# Fitting a helical minibinder to an archaeal nucleotidyl transferase domain

A surface that mixes hydrocarbon with charge poses a chemical problem: a binder must cover the nonpolar parts while replacing the water it strips from the polar ones. Here the surface belonged to an archaeal polymerase nucleotidyl transferase domain-containing protein, and the binder had 63 residues. All structures and outcomes below were computed predictions, and none was measured in a laboratory.

Target sequence: MEKRIRSSGRCFKLTDIHFKKPLTSDPIKDIIKELKSGLEKKYGSQLKSILLFGSYARGEETEDSDIDIAVILEDFDHACTEIERTGDIVSSLSLKFDTLISLVPIKEKDWLERKTTLISNIKRDGVVG

Starting binder: SMMLRMMISGLQAARRTVIGMFDDAIRKSSSRRVRMELKISRKIVDRYFEVMLDYLQYRLRNQ

Predicted structure:
Amino acid sequence: MEKRIRSSGRCFKLTDIHFKKPLTSDPIKDIIKELKSGLEKKYGSQLKSILLFGSYARGEETEDSDIDIAVILEDFDHACTEIERTGDIVSSLSLKFDTLISLVPIKEKDWLERKTTLISNIKRDGVVG
Amino acid sequence: SMMLRMMISGLQAARRTVIGMFDDAIRKSSSRRVRMELKISRKIVDRYFEVMLDYLQYRLRNQ
């Protein structure tokens, strides 16, 4: 599934076209761009991909929804270490954009082979960033 | 296995306790900036618990 934000499905009337501006003013694209840049600096070639998942990927977000991002890394020992290591990026961007950002580090091997509940949910709903 | 179930139960209890401490601190703060910083920290910590539990629950289902 390509990057499709569900808000584009607001088709009550053709006259509502003017309200598509909220889609282009939605900071999600800016957030993903800056997040990817920060992760590339921190991980270099270890960063394989990022994916948006959760309510934002499903077009079901509210103002209080967090932005859920899966971070596919070549390898690591402990996910918790990577969550801590990226904490400054997450905190900085969450403050900058006034929204909660959440990262899930996933080993590339696990992404390709493992069927944890979390990975299964992301594969079902996720959008490549 | 019984060891994995005990670890999961312990982590779930720890998660509730730590998240409750963040929730209490957020309720007591009068600063919008401080509340946002606490919410960010709470989310990071909660993700830590979620990842650990997801792994242990996967281990339990796969022996």
């Amino acid at each position: 599934m390509e990057k499709r934000i569900r808000s584009s499905g607001r088709c009550f009337k053709l006259t509502d076209i003017h309200f598509k501006k909220p889609l282009t003013s939605d900071p999600i694209k800016d957030i993903i761009k800056e997040l990817k840049s920060g992760l590339e600096k921190k991980y270099g070639s270890q960063l394989k991909s990022i994916l948006l998942f959760g309510s934002y990927a499903r077009g079901e977000e509210t103002e209080d929804s967090d932005i859920d991002i899966a971070v596919i890394l070549e390898d690591f020992d402990h996910a918790c270490t990577e969550i801590e290591r990226t904490g400054d990026i997450v905190s900085s961007l969450s403050l900058k954009f006034d929204t909660l950002i959440s990262l899930v580090p996933i080993k590339e091997k696990d992404w390709l082979e493992r069927k944890t509940t979390l990975i299964s949910n992301i594969k079902r709903d996720g959008v490549v960033g | 296995s019984m060891m994995l179930r005990m670890m999961i139960s312990g982590l779930q209890a720890a998660r509730r306790t730590v998240i409750g401490m963040f929730d209490d601190a957020i309720r007591k703060s009068s600063s919008r900036r401080v509340r946002m910083e606490l919410k960010i920290s709470r989310k990071i910590v909660d993700r830590y618990f979620e990842v650990m539990l997801d792994y242990l629950q996967y281990r339990l289902r796969n022996q």

The binder met the target through its second helix, where every change fell. That helix ran from the target's L95 and L100, past the acidic D66 and D68 and the helical residues C80 and I83, to the segment from R114 to L118. Each candidate carried one change to the incumbent, the best design so far, and was compared with it.

## Candidate 1: I44M

Carrying I44M, the binder was predicted to bind more strongly than the starting design. Isoleucine had rested on the target's V90, whereas methionine lay against I83 and G87. Glycine leaves room on a helix surface, and the longer, unbranched side chain may have suited that space. Elsewhere, the binder's D54 gained a hydrogen bond to the target's T117 backbone and its Y55 met the target's R114, while its R47 left the target's L103. This candidate became the incumbent.

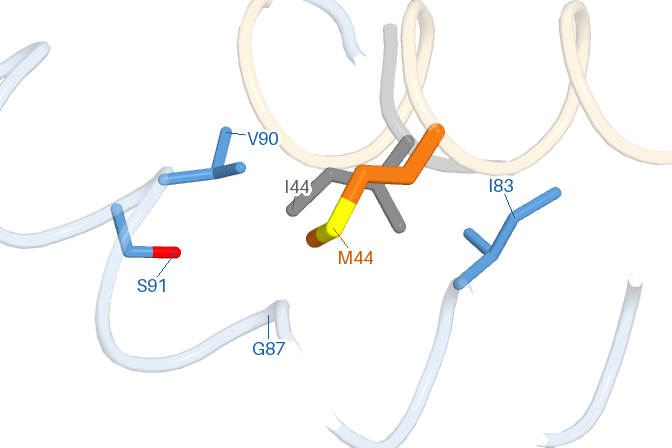
Close-up of I44M near the target's I83, G87, V90 and S91, with the old side chain gray, the new one orange and target residues blue. Throughout, dashed lines are the polar contacts of just the one model drawn; a bond that most other predictions lack is treated as absent in the text.

## Candidate 2: Y55E

With Y55E, the binder was expected to attach more firmly. Tyrosine had simply leaned on the target's R114, but glutamate formed a salt bridge with it. Pairing the arginine with an opposite charge was the likely benefit, and E55 was carried forward alongside M44.

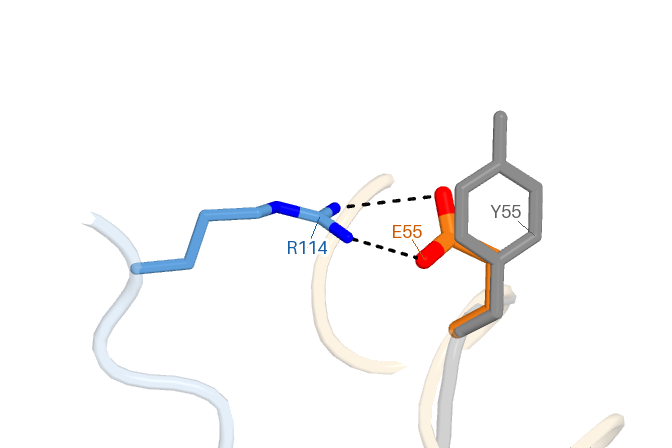
Y55E beside the target's R114.

## Candidate 3: D54F

Following D54F, predicted binding was far weaker. Aspartate had hydrogen-bonded to the target's T116 and to the backbone of T117 and L118. Phenylalanine could only rest against T116, presumably leaving those polar groups without a partner. Contacts also shifted along the helix, where the binder's K43 lost its salt bridge to the target's D68. The incumbent stood.

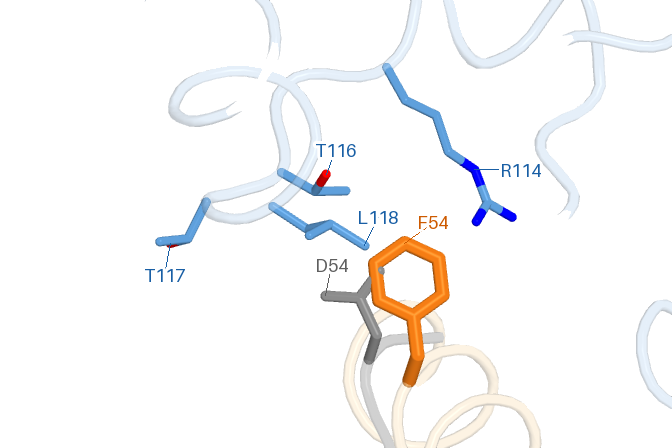
D54F with the target's R114, T116, T117 and L118.

## Candidate 4: R32K

The computed effect of R32K on binding was about neutral. Arginine had formed a salt bridge with the target's D98, which lysine scarcely reached. This pair at the end of the interface apparently contributed little, and the change was not adopted.

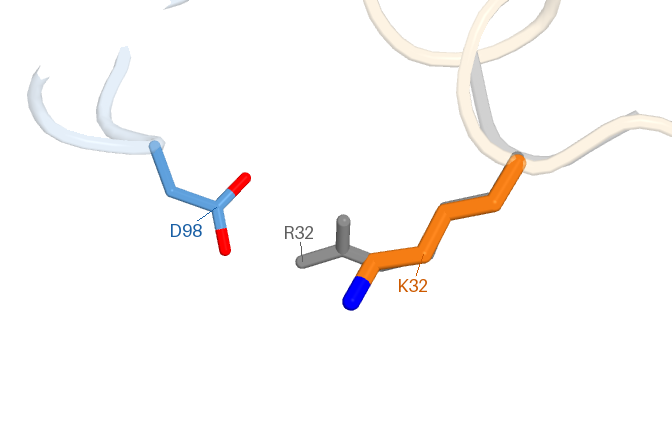
R32K near the target's D98.

## Candidate 5: D54E

Carrying D54E, the binder was modelled as a much weaker partner. Glutamate kept the charge and the backbone hydrogen bonds to the target's T117 and L118, but missed the bond to T116. The binder's R61 also lost its hydrogen bonds to the target's K115 backbone and T117. An extra methylene seemed enough to upset this network, so D54 stayed.

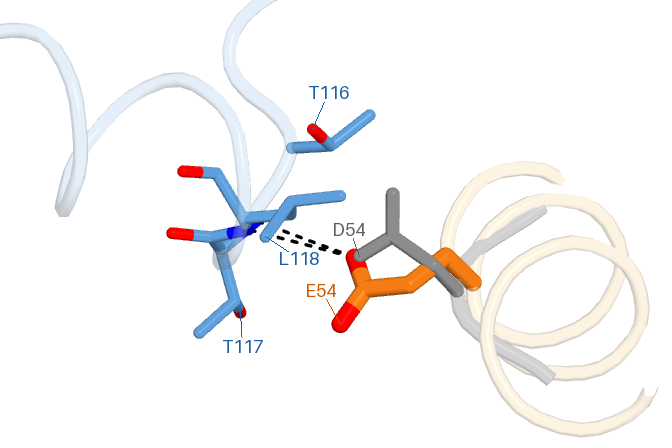
D54E facing the target's T116, T117 and L118.

## Candidate 6: Y58L

With Y58L, the binder was predicted to attach far less firmly. The tyrosine had stretched across the target's R114, K115 and T116, while leucine reached only T116. Leucine probably gave up that broad contact without offering anything to the charged loop in return. It was discarded.

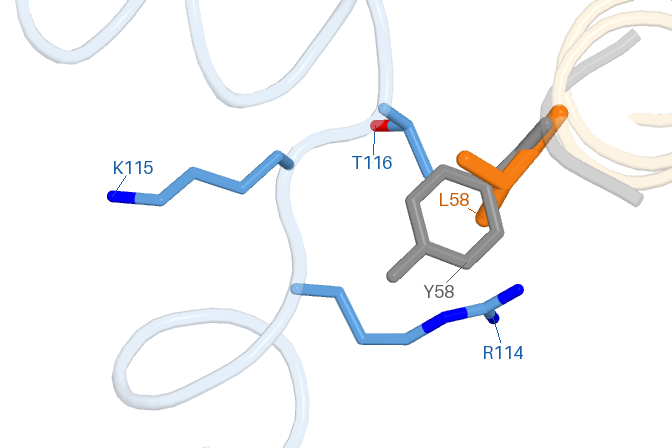
Y58L against the target's R114, K115 and T116.

## Candidate 7: D54T

Following D54T, computed binding fell sharply. Threonine touched the target's T116 but made none of aspartate's hydrogen bonds, and the binder's R61 again lost its own. A new contact between the binder's V51 and the target's A79 did not compensate. A hydroxyl appeared to be a poor substitute for the carboxylate, and the incumbent remained.

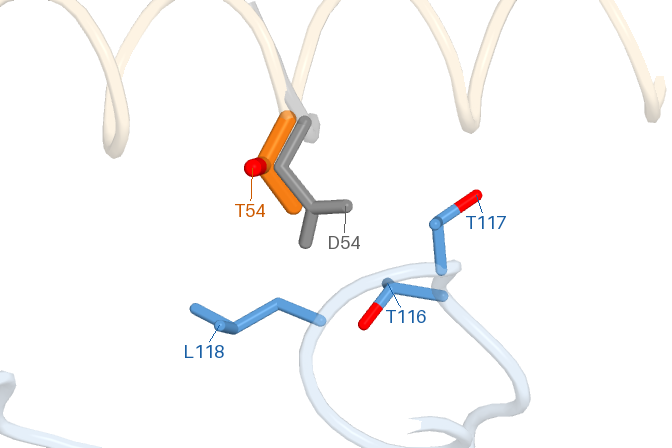
D54T alongside the target's T116, T117 and L118.

## Candidate 8: K43M

K43M had little effect on predicted binding. Lysine had formed salt bridges with the target's D66 and D68; methionine instead lay along L100, I101 and S102. The new packing may have offset the lost charge pairing, but with no net gain the lysine was retained.

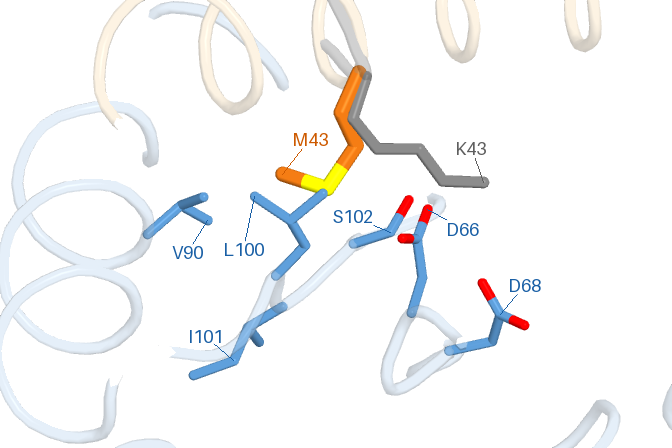
K43M among the target's D66, D68, V90, L100, I101 and S102.

## Candidate 9: K39Y

Carrying K39Y, the binder was expected to be weaker than the incumbent. Both lysine and tyrosine rested on the target's L100, so the contacts did not explain the decline. The change was set aside.

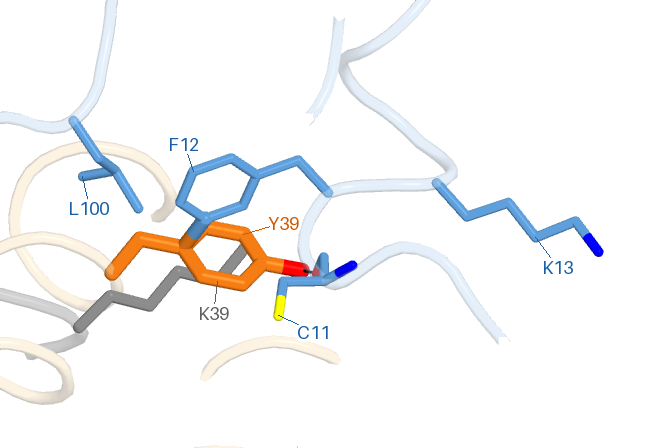
K39Y near the target's C11, F12, K13 and L100.

## Candidate 10: K43F

With K43F, modelled attachment was much less firm. Phenylalanine touched the target's D66 and L100 but could form no salt bridges. The binder's I40 also came away from the target's L95 and L100, and its R33 from L95. Since methionine had been tolerated without a charge, the rigid ring was the likelier problem. K43 stayed.

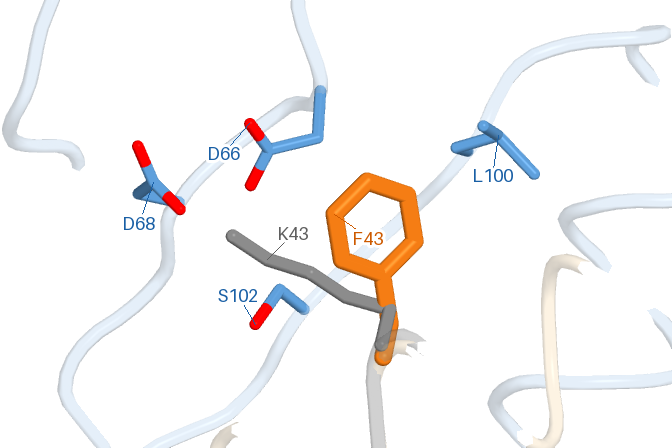
K43F with the target's D66, D68, L100 and S102.

## Candidate 11: Y58D

Following Y58D, the binder was predicted to bind about as strongly as before. Aspartate gave up the tyrosine's contact with the target's K115, but still touched T116 and formed a salt bridge with R114. Unlike leucine, it seemed to repay the lost surface with a charge pair. The incumbent kept Y58.

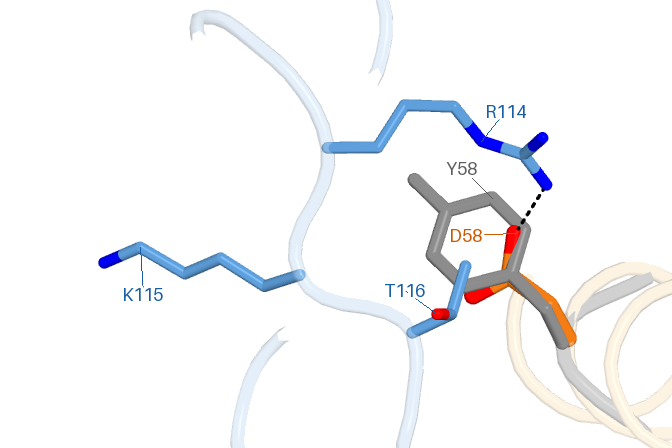
Y58D beside the target's R114, K115 and T116.

## Candidate 12: K43H

The computed effect of K43H was strongly detrimental. Histidine touched only the target's D66 and made no salt bridge. The binder's I40 lost the target's L100, and its M44 lost G87. As with phenylalanine, a ring here appeared to unseat neighboring side chains, and the change was rejected.

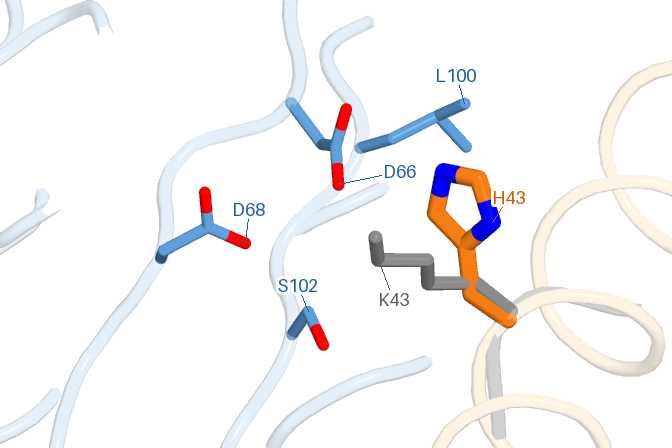
K43H near the target's D66, D68, L100 and S102.

## Candidate 13: Y48F

Carrying Y48F, the binder was predicted to be much the same as the incumbent. Tyrosine had contacted the target's C80 and I83, and phenylalanine kept only C80. The hydroxyl seemed dispensable, but removing it brought no advantage, so the change was not kept.

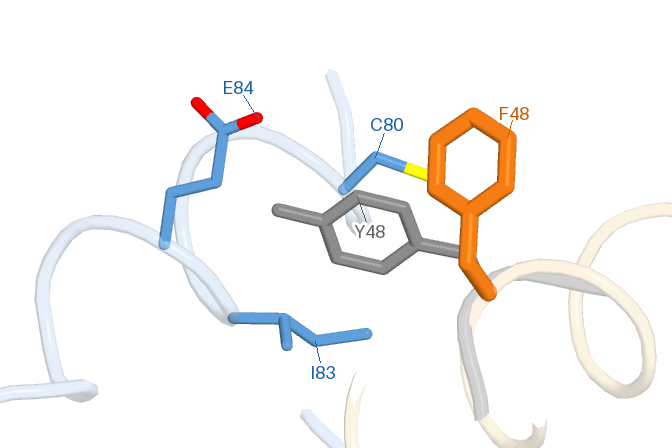
Y48F facing the target's C80, I83 and E84.

## Candidate 14: D54Y

With D54Y, the binder was expected to hold far less firmly. Tyrosine lay against the target's L118 and made none of the aspartate's hydrogen bonds. As with D54F, the binder's I40, K43 and Y58 also lost contacts, suggesting that a bulky ring disturbed the seating of the helix. The incumbent was unchanged.

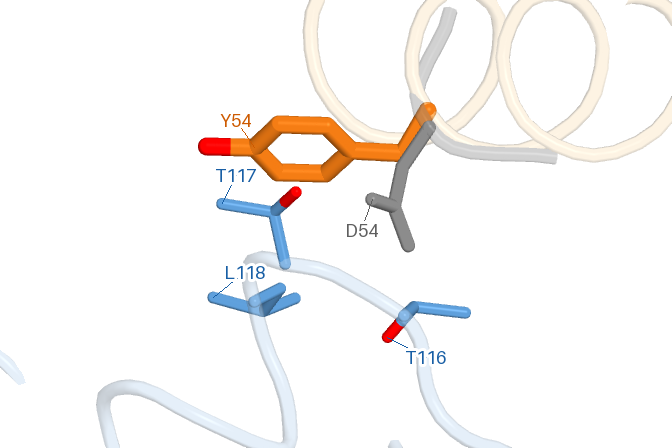
D54Y against the target's T116, T117 and L118.

## Candidate 15: R47L

Following R47L, modelled binding was about as strong as before. Leucine lost arginine's salt bridge to the target's D68 and its hydrogen bond to S102, yet preserved the packing on I83 and V104. That nonpolar contact may have been the more useful part, since polar bonds must repay the cost of shedding water. R47 remained.

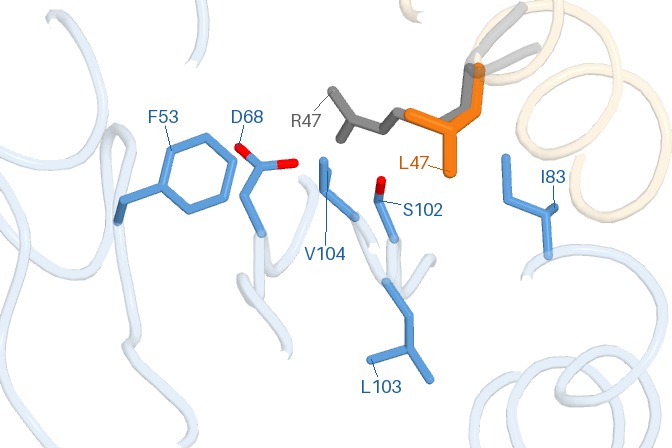
R47L among the target's F53, D68, I83, S102, L103 and V104.

## Candidate 16: D54N

D54N was highly detrimental to predicted binding. Asparagine, nearly the same shape as aspartate, kept hydrogen bonds to the target's T116 and L118 backbone, but lost the bond to T117 and the packing on L118. Its amide replaces a charged acceptor oxygen with a donor, a poor match for backbone NH groups. Together with D54E, this suggested that both charge and length mattered. D54 was retained.

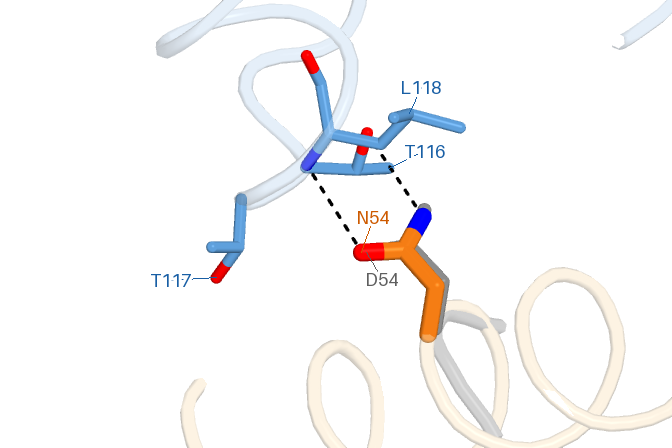
D54N beside the target's T116, T117 and L118.

## Candidate 17: Y48M

Carrying Y48M, the binder was predicted to be stronger than the incumbent. Methionine kept the contacts with the target's C80 and I83 and extended to E84, while the binder's M52 settled against C80. A flexible chain probably followed this helical surface more closely than either aromatic ring had. This candidate became the incumbent.

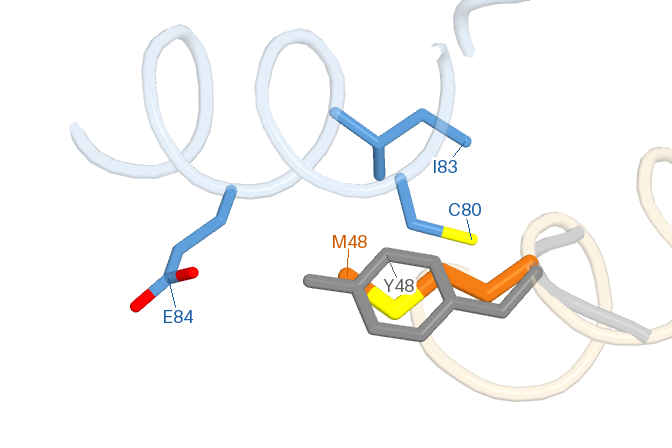
Y48M along the target's C80, I83 and E84.

## Candidate 18: E37G

With E37G, the binder was expected to attach with roughly equal firmness. Glutamate had touched the target's L95, whereas glycine made no lasting contact, and the binder's R33 also left L95. These peripheral contacts seemed to matter little. The change, which introduced a residue that generally destabilizes helices, was not carried forward.

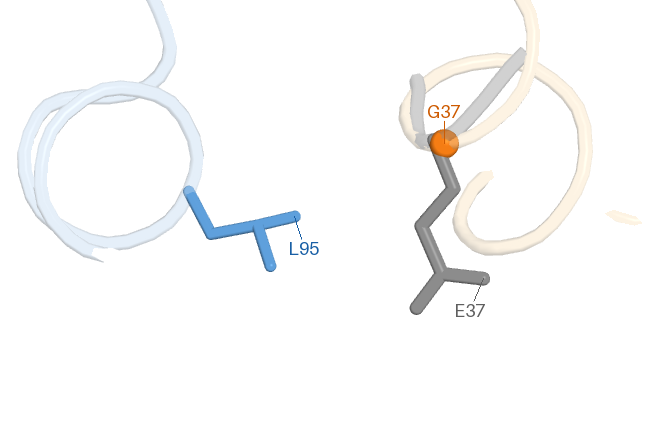
E37G near the target's L95.

## Candidate 19: Y58D

Following Y58D, now made with M48 present, predicted binding was again essentially unchanged. Aspartate once more traded tyrosine's broad coverage of the loop for a salt bridge to the target's R114, while still touching T116. The exchange appeared even in both backgrounds, and Y58 stayed.

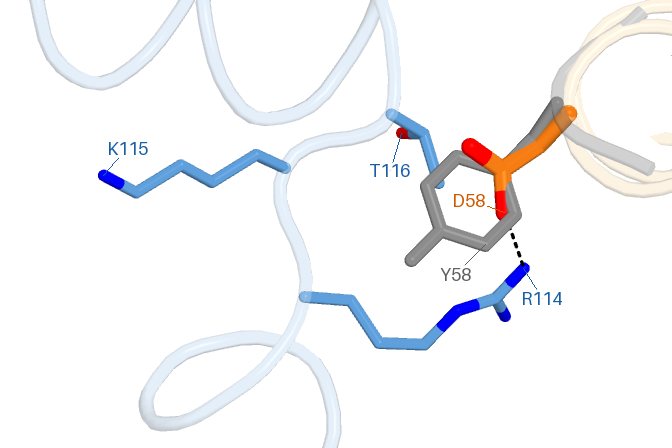
Y58D with the target's R114, K115 and T116.

## The resulting design

The best design was candidate 17, which combined I44M, Y55E and Y48M. It was predicted to bind far better than the starting design, and its interface was modelled with confidence.

Final binder: SMMLRMMISGLQAARRTVIGMFDDAIRKSSSRRVRMELKISRKMVDRMFEVMLDELQYRLRNQ

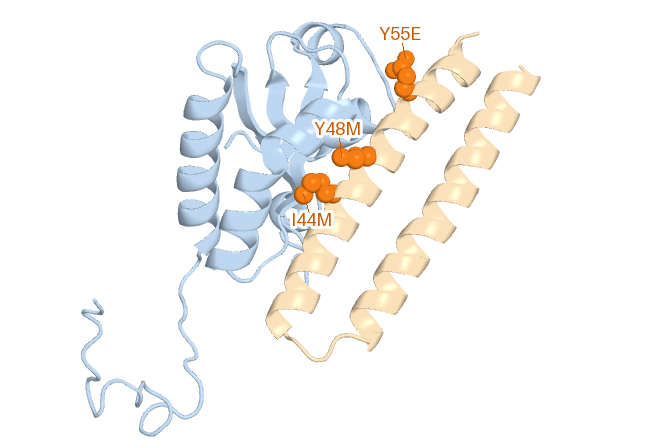
The whole final complex, with the target pale blue, the binder pale orange and side chains that differ from the start shown as orange spheres.

## What this target wants from a binder

Above all, the predictions favored aspartate at binder position 54, hydrogen-bonded to the target's T116 and the backbone of T117 and L118. Longer, uncharged and aromatic replacements all fared far worse. Nearby, they favored glutamate at binder position 55 to pair with the target's R114, and accepted either a broad tyrosine or a charge-pairing aspartate at 58.

In the middle of the interface, they favored flexible methionines at binder positions 44 and 48, covering the target's helix from C80 to G87. Position 43 accepted an unbranched lysine or methionine, and 47 accepted arginine or leucine against the target's I83 and V104. The binder's M36 and I40 covered the target's L95 and L100, though neither was varied, while the peripheral positions 32 and 37 tolerated the changes tried.

The choices to avoid, by these predictions, were replacing the binder's D54, putting a ring at 43, and placing leucine at 58 or tyrosine at 39.